Designing a minibinder against an insect Ig-like domain

The target is an Ig-like domain-containing protein from Neoptera.

Target sequence: MDFLCFRVTDPPEITLKPKSQQVLNGSVVAFYCAARGDPNPSLYWRKNGKRVSENASRYKLMNFTQPGISLLKIEPVRLQRDNATYECIAENGVGDPVSVEATLTVIEGKSLA

Starting minibinder sequence: MSEEEIIELLKRKFRRIIRKVKSKEEVEDAKYEMPNDLVQAYSKVKDNPSVKKKLKKAFEEALEKLEKKAEKLQ

Predicted starting complex, target first:
Amino acid sequence: MDFLCFRVTDPPEITLKPKSQQVLNGSVVAFYCAARGDPNPSLYWRKNGKRVSENASRYKLMNFTQPGISLLKIEPVRLQRDNATYECIAENGVGDPVSVEATLTVIEGKSLA
Amino acid sequence: MSEEEIIELLKRKFRRIIRKVKSKEEVEDAKYEMPNDLVQAYSKVKDNPSVKKKLKKAFEEALEKLEKKAEKLQ
């Protein structure tokens, strides 16, 4: 029936969304994102619509051998400057890229209300 | 705490998390918890690539074990 179907491609699908967080100023935070697809997707991040660079101060994209995962570490977070929407984007050249967003809210050390 | 102790504590925490997972919902919770544990451990080590590599490997191995357990949970 489908001799061509032994080669399968699938567009990317986010399988684990990053989680929005409210954290104290000076904390270390992680945004974690996972996606699947065939070929295995490449993942990257945007902050307020602008792509996060590997060399950005205080921002680290951690590389893994497992495909389809990405971790954005922010160390340390700073008031105001890191309050943002962070977007995980997955793409593999099949169909359109997909994305999901999470927010970071940085608060002062005594903002318990 | 020594860097080797930090690695072992992270591994032990991952083993505990995986052991306690009993549902697919708890697998999702673990996938949110483990990355935070990794970056906290990462921040405690000096700029030592060998130790950071071991921490990342421990995380990747734990994720693989978690996924295999999740397949059995239905």

All structures and binding effects described here were computed, and none was measured.

Trial 1. Swapping Val39 to Ala, in the binder's second helix, ranked lower than the starting design, which remained the reference. The valine had rested against the target's Val28, Ala30, Leu71 and Lys73, a largely nonpolar patch. Alanine probably covered less of that surface, but the variant could not be placed reliably on the target, so its contacts were unknown.

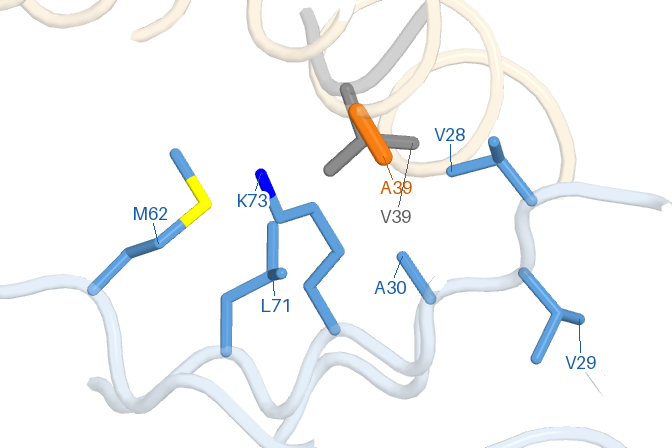
Binder Val39 to Ala near target Val28, Ala30, Leu71 and Lys73, with the old side chain in gray, the new one in orange and target residues in blue. Here and below, any dashes link polar atoms that lie close in one sampled model; the text goes by what most predictions agree on, which may be fewer bonds.

Trial 2. Lys31 to Arg, also in the second helix, reduced predicted binding. Both side chains lay against Leu16 in a target strand, and both carried a positive charge. The broader tip of arginine may have suited this nonpolar neighbor less well, though the contacts showed no difference that explained the loss.

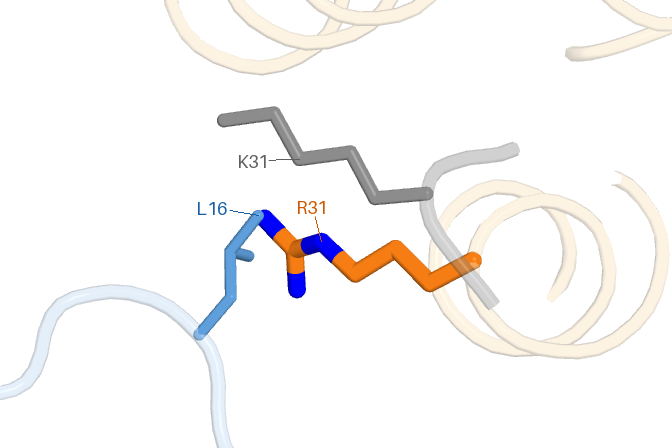
Binder Lys31 to Arg beside target Leu16.

Trial 3. With Asn36 to Trp in the second helix, the design ranked far lower. The asparagine had only grazed Ala30 in a target strand, and the variant gave no dependable model of the complex. A large, rigid ring system may have been too much for the space beside that strand.

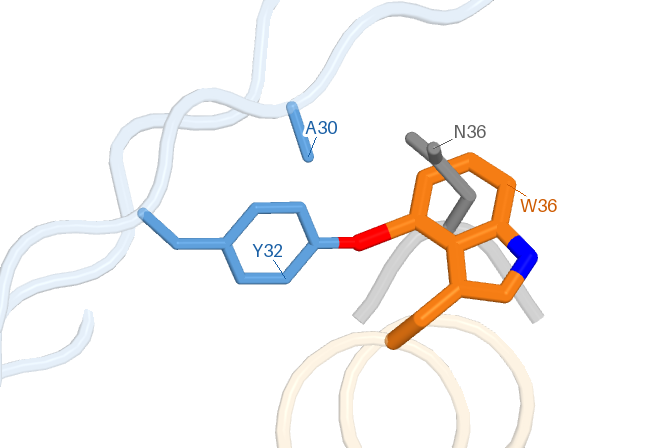
Binder Asn36 to Trp near target Ala30 and Tyr32.

Trial 4. Two swaps in the third helix, Lys56 to Gln and Leu63 to Val, together reduced predicted binding. Lys56 had hydrogen-bonded to the backbone of target Asn63 and leaned on Phe64 in the same loop. Leu63 had made only glancing contact with the target's Tyr32, Gln66 and Ile69. The variant's placement was uncertain, and the loss could not be assigned to either swap.

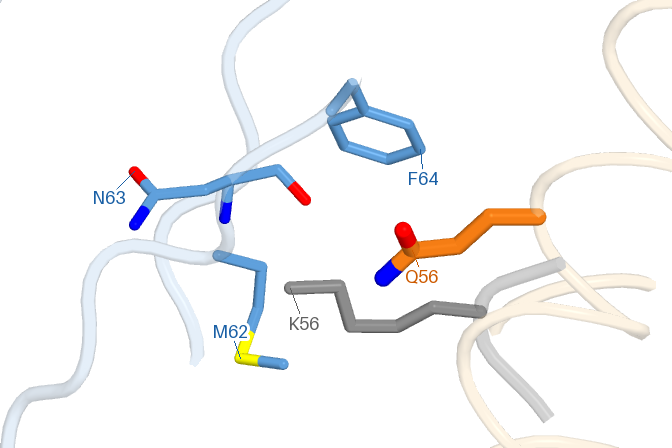
Binder Lys56 to Gln beside target Met62, Asn63 and Phe64.

Trial 5. Asn36 to Gln greatly improved predicted binding, and this design became the reference. Where asparagine had hardly reached target Ala30, glutamine lay against it and hydrogen-bonded to its backbone. The extra methylene group apparently carried the same amide far enough to meet the strand. Set beside trial 3, this suggested that the site rewarded reach and a polar tip rather than bulk.

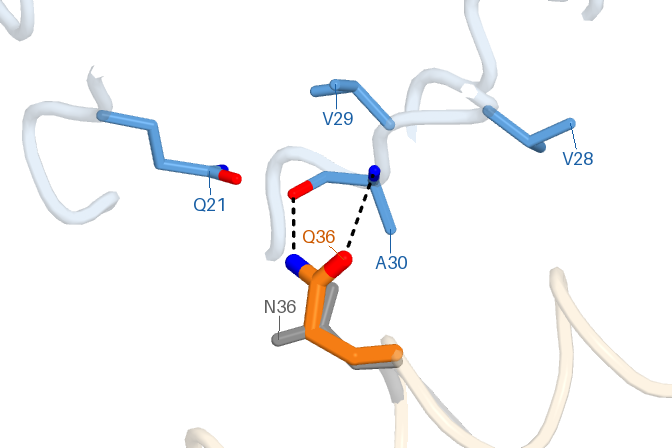
Binder Asn36 to Gln near target Gln21, Val28, Val29 and Ala30.

Trial 6. Replacing Pro35 with Ala in the second helix ranked lower. Either residue touched the target's Tyr32. The variant even added contacts: binder Asp29 formed a salt bridge with target Lys19, binder Lys31 met target Tyr32, and binder Tyr32 met target Pro18. These gains did not account for a loss. Proline often bends a helix, so it may have helped shape this one to the target.

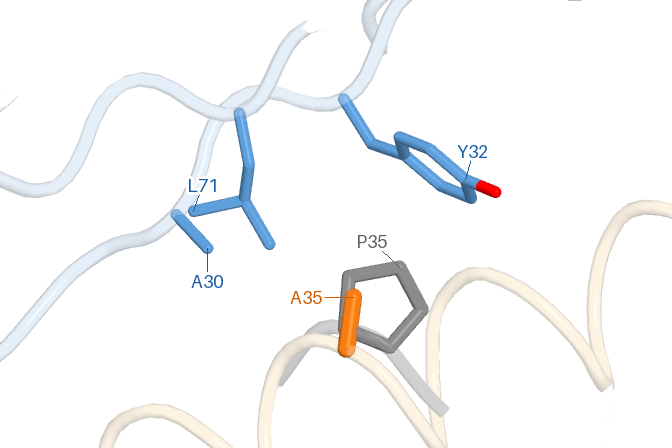
Binder Pro35 to Ala near target Ala30, Tyr32 and Leu71.

Trial 7. Lys31 to Ile sharply reduced predicted binding. Although the lysine's partner, target Leu16, was hydrophobic, the more hydrophobic side chain yielded no trustworthy binding arrangement. With arginine also ranking lower, the position seemed to prefer lysine's slender, flexible chain to either a branched base or a broad tip.

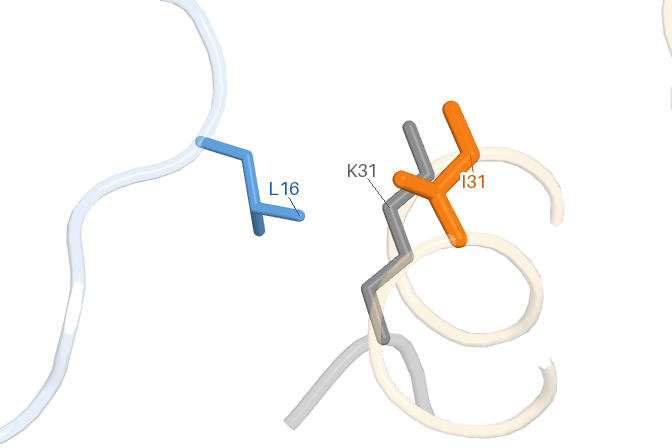
Binder Lys31 to Ile beside target Leu16.

Trial 8. The swap of binder Tyr32 to His, in the second helix, ranked higher and joined Gln36 in the reference. Like tyrosine, histidine sat against the target's Leu16 and Lys19 and hydrogen-bonded to the backbone of Lys17. The smaller polar ring may have fitted more comfortably where strand met loop, but the unchanged contacts left the gain unexplained.

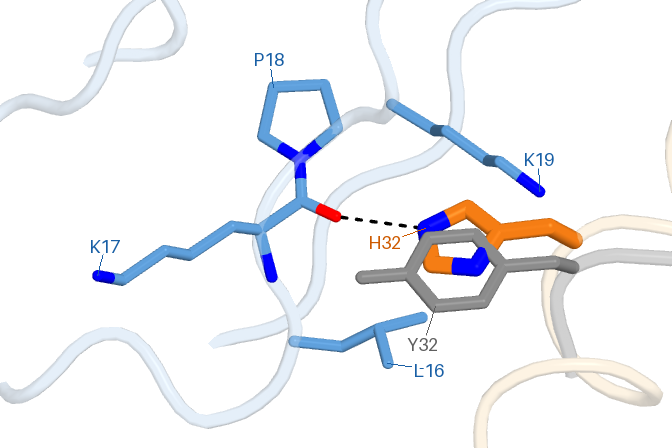
Binder Tyr32 to His beside target Leu16, Lys17, Pro18 and Lys19.

Trial 9. Predicted binding fell steeply with Leu63 to Phe in the third helix. Leucine had just brushed the target's Tyr32, Gln66 and Ile69, whereas phenylalanine pressed against Pro67 and Ile69. Elsewhere, binder Lys56 lost the contact with target Met62 that it made in the reference. The larger ring may have gained its own packing by shifting the helix out of a better position.

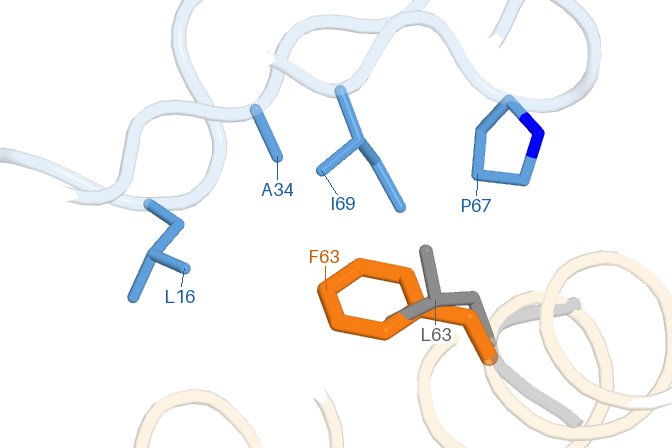
Binder Leu63 to Phe near target Leu16, Ala34, Pro67 and Ile69, with the old binder superimposed on the new pose.

Trial 10. Val39 to Phe ranked far below the reference. The ring kept the target's Ala30, Leu71 and Lys73 as neighbors but exchanged Val28 for Met62. Binder Lys31 gained contact with target Tyr32, while binder Leu38 lost target Phe64, binder Phe59 lost target Tyr32, and binder Glu60 lost its hydrogen bond to the backbone of target Gln66. Changes across both helices suggested that an oversized side chain had displaced the binder.

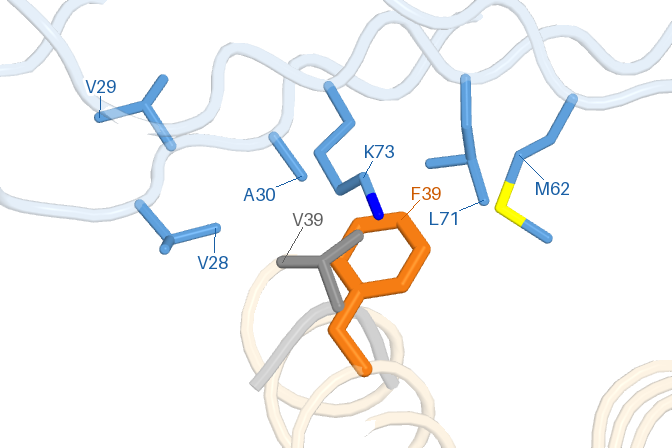
Binder Val39 to Phe near target Val28, Ala30, Met62, Leu71 and Lys73.

Trial 11. Lys56 to Arg left predicted binding essentially unchanged, and the reference kept its lysine. Arginine still touched target Phe64 but gave up the contact with Met62 and the hydrogen bond to the Asn63 backbone. Those interactions were perhaps dispensable, or offset in some way the contacts did not reveal.

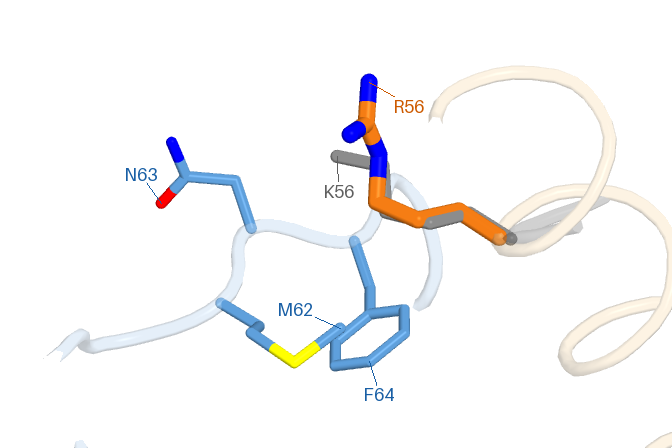
Binder Lys56 to Arg beside target Met62, Asn63 and Phe64.

Trial 12. Shortening Glu60 to Asp, in the third helix, ranked much lower. Glutamate had lain along the target's Phe64 and Thr65, hydrogen-bonding to the backbone of Thr65 and Gln66 and to the Thr65 side chain. Aspartate kept only the side-chain bond, and binder Lys56 lost contact with target Met62. Since the charge was the same, reach was the likely requirement at this loop.

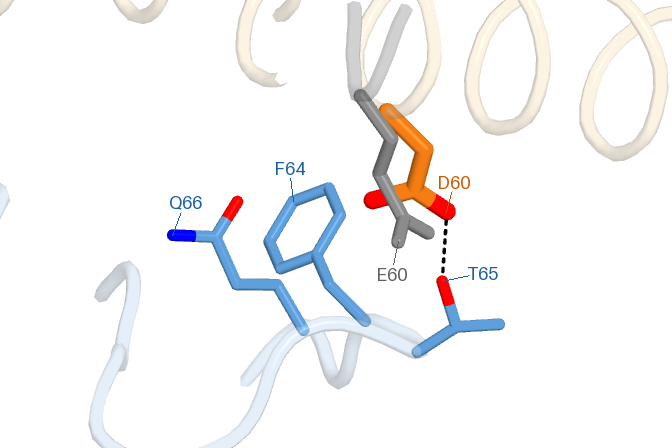
Binder Glu60 to Asp beside target Phe64, Thr65 and Gln66.

Trial 13. Tyr42 to Thr in the second helix, combined with Glu60 to Ala, greatly reduced predicted binding. Threonine traded the tyrosine's contact with target Met62 for a hydrogen bond to target Lys73. Alanine, with no polar group on its side chain, lost the glutamate's hydrogen bonds and only skimmed target Gln66. Trial 12 made position 60 the likelier cause, although neither swap was tested alone.

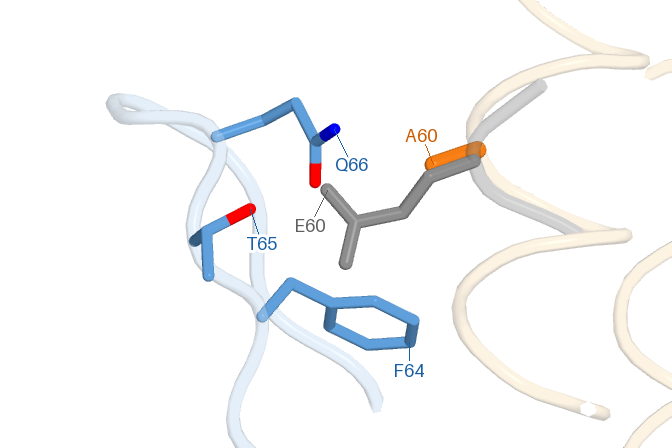
Binder Glu60 to Ala beside target Phe64, Thr65 and Gln66.

Trial 14. Pairing Leu38 to Ile in the second helix with Glu60 to Asp ranked far lower. Leucine had touched the target's Met62 and Phe64, but isoleucine reached only Phe64, and binder Lys56 also lost Met62. This time aspartate kept most of the glutamate's contacts, though it again missed the backbone of target Gln66. That bond may therefore have mattered particularly. Because Asp60 alone had already caused a large drop, the effect of Ile38 remained unclear.

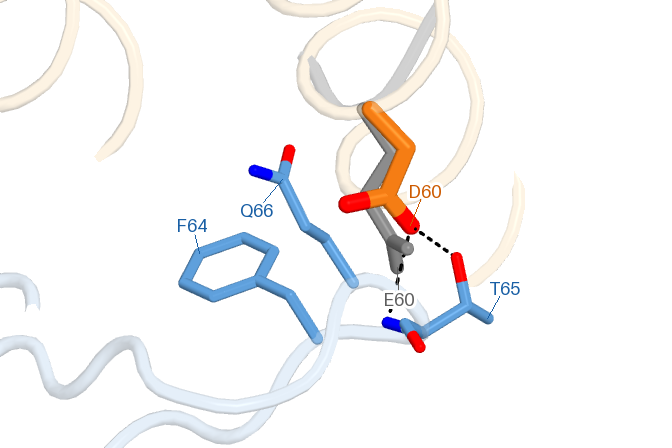
Binder Glu60 to Asp, from the variant also carrying Leu38 to Ile, beside target Phe64, Thr65 and Gln66.

Trial 15. After Ser43 to Lys in the second helix, predicted binding was much reduced. Serine had sat just within reach of the target's loop residues Val28 and Glu75. Lysine could in principle have paired with that glutamate, but no reliable complex emerged. Its length, or its charge near target Lys73, may have been unfavorable.

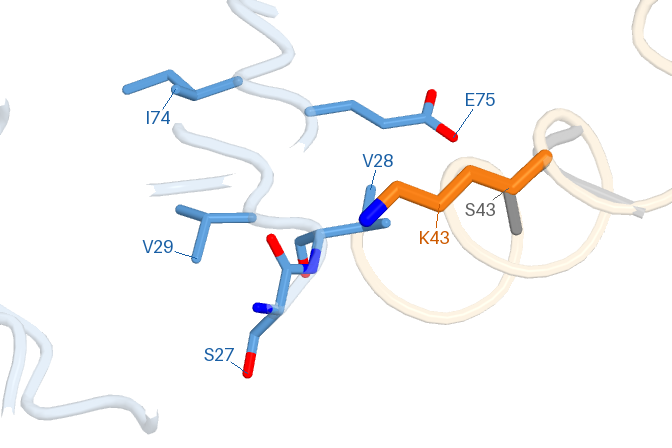
Binder Ser43 to Lys near target Val28 and Glu75, with the variant superimposed on the earlier design's pose.

Trial 16. Tyr42 to Asp together with Lys56 to Ser ranked higher, and both swaps entered the reference. Aspartate preserved the contact with target Met62 and added a salt bridge to target Lys73. Serine lost Met62 but kept the lysine's contact with target Phe64 and its hydrogen bond to the Asn63 backbone. Binder Lys52 now lay near target Lys73, a potentially repulsive pairing. Adding a negative charge and removing a positive one plausibly suited this lysine-bearing surface, but neither swap could be credited separately.

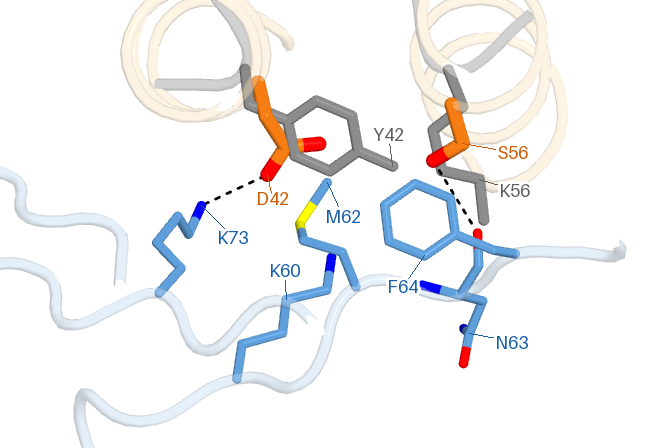
Binder Tyr42 to Asp and Lys56 to Ser near target Lys60, Met62, Asn63, Phe64 and Lys73.

Trial 17. Val39 to Arg ranked far lower. The valine's contacts with target Val28, Ala30, Leu71 and Lys73 gave way to a complex that could not be modelled with confidence. Arginine would have brought bulk to a site that had tolerated phenylalanine poorly, along with a positive charge beside Lys73.

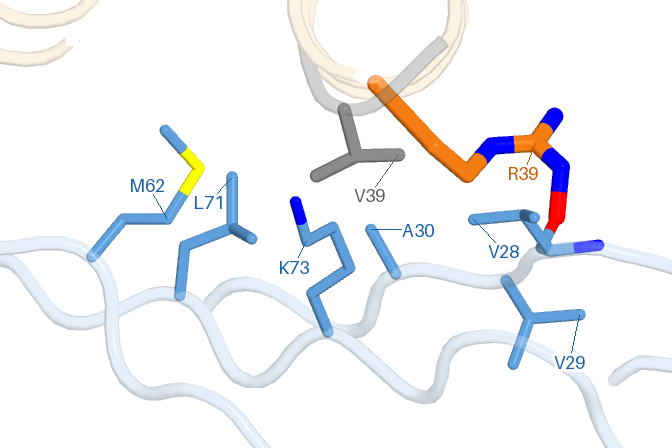
Binder Val39 to Arg near target Val28, Ala30, Leu71 and Lys73.

Trial 18. Val39 to Ala, now made in the updated reference, left predicted binding about the same, and valine was retained. Of the valine's target partners, alanine kept only Lys73. Binder Glu28 also lost contact with target Leu16, as did binder Pro35 with target Leu71. The same swap had ranked lower in trial 1, so the swaps adopted since then may have made this packing less necessary.

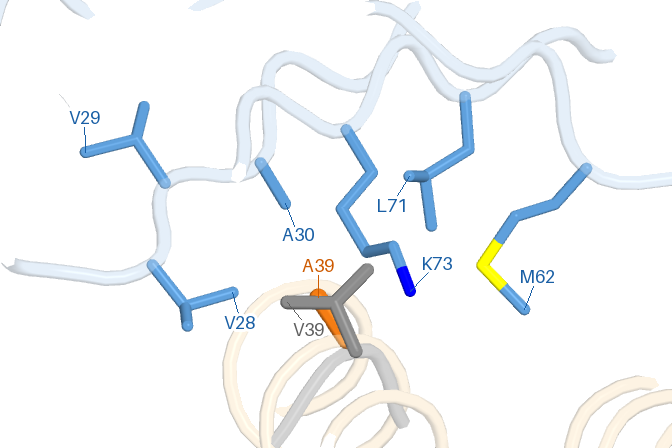
Binder Val39 to Ala, in the design carrying His32, Gln36, Asp42 and Ser56, near target Val28, Ala30, Leu71 and Lys73.

Trial 19. Changing Phe59 to Ile in the third helix greatly reduced predicted binding. The ring had bridged the target's Tyr32 and Phe64, whereas isoleucine touched only Phe64. Binder Leu63 came against target Tyr32 and binder Gln36 against target Ala30, but binder Glu28 and His32 both lost target Leu16, and binder Pro35 lost target Leu71. A flat aromatic ring seemed better able to span the target's aromatic pair and hold the helices in place.

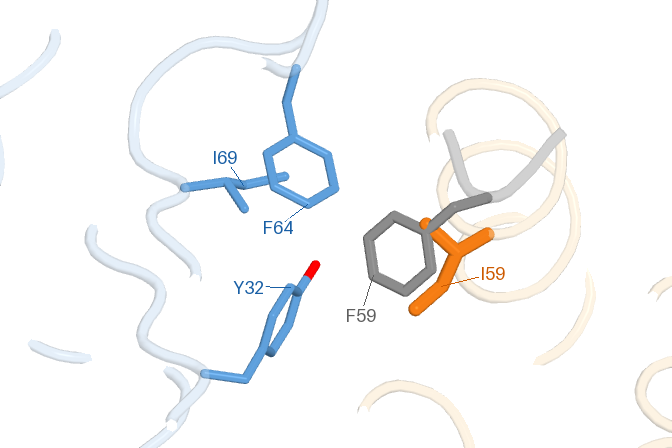
Binder Phe59 to Ile near target Tyr32, Phe64 and Ile69.

The best design overall was the reference from trial 16, which carried Tyr32 to His, Asn36 to Gln, Tyr42 to Asp and Lys56 to Ser. It ranked far above the starting design, and its interface was predicted with confidence.

Final sequence: MSEEEIIELLKRKFRRIIRKVKSKEEVEDAKHEMPQDLVQADSKVKDNPSVKKKLSKAFEEALEKLEKKAEKLQ

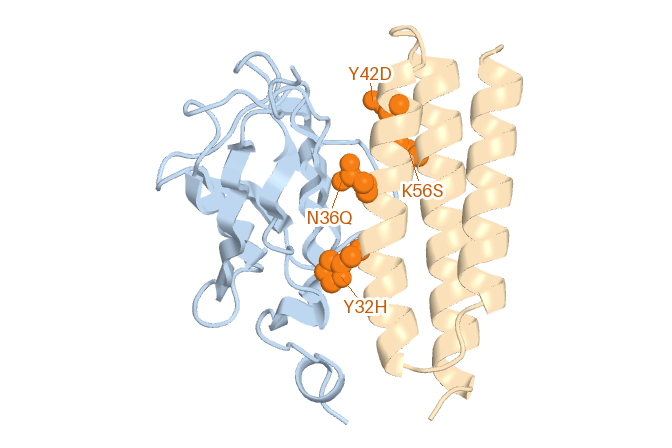
The whole final complex, with the target in pale blue, the binder in pale orange and side chains that differ from the start as orange spheres.

Against this target, the predictions favored a closely fitted nonpolar center. Binder Phe59 supplied an aromatic ring for target Tyr32 and Phe64, Leu38 covered target Met62 and Phe64, and Pro35 met target Tyr32 and Leu71. Position 39 needed a small nonpolar side chain over target Ala30 and Leu71: valine served throughout, and alanine matched it only in the improved design.

Around this center, the predictions favored polar side chains able to reach the target's backbone. These were binder Gln36 for target Val28 and Ala30, Glu60 for target Thr65 and Gln66, and His32 for target Lys17, with the slender binder Lys31 alongside target Leu16. An acidic residue at binder position 42, facing target Lys73, was favored in combination with serine at 56.

The changes to avoid in the binder, as predicted, were bulky side chains at 36, 39 and 63, positive charge at 39 or 43, shortening Glu60, and replacing Lys31, Pro35 or Phe59 with the alternatives tried.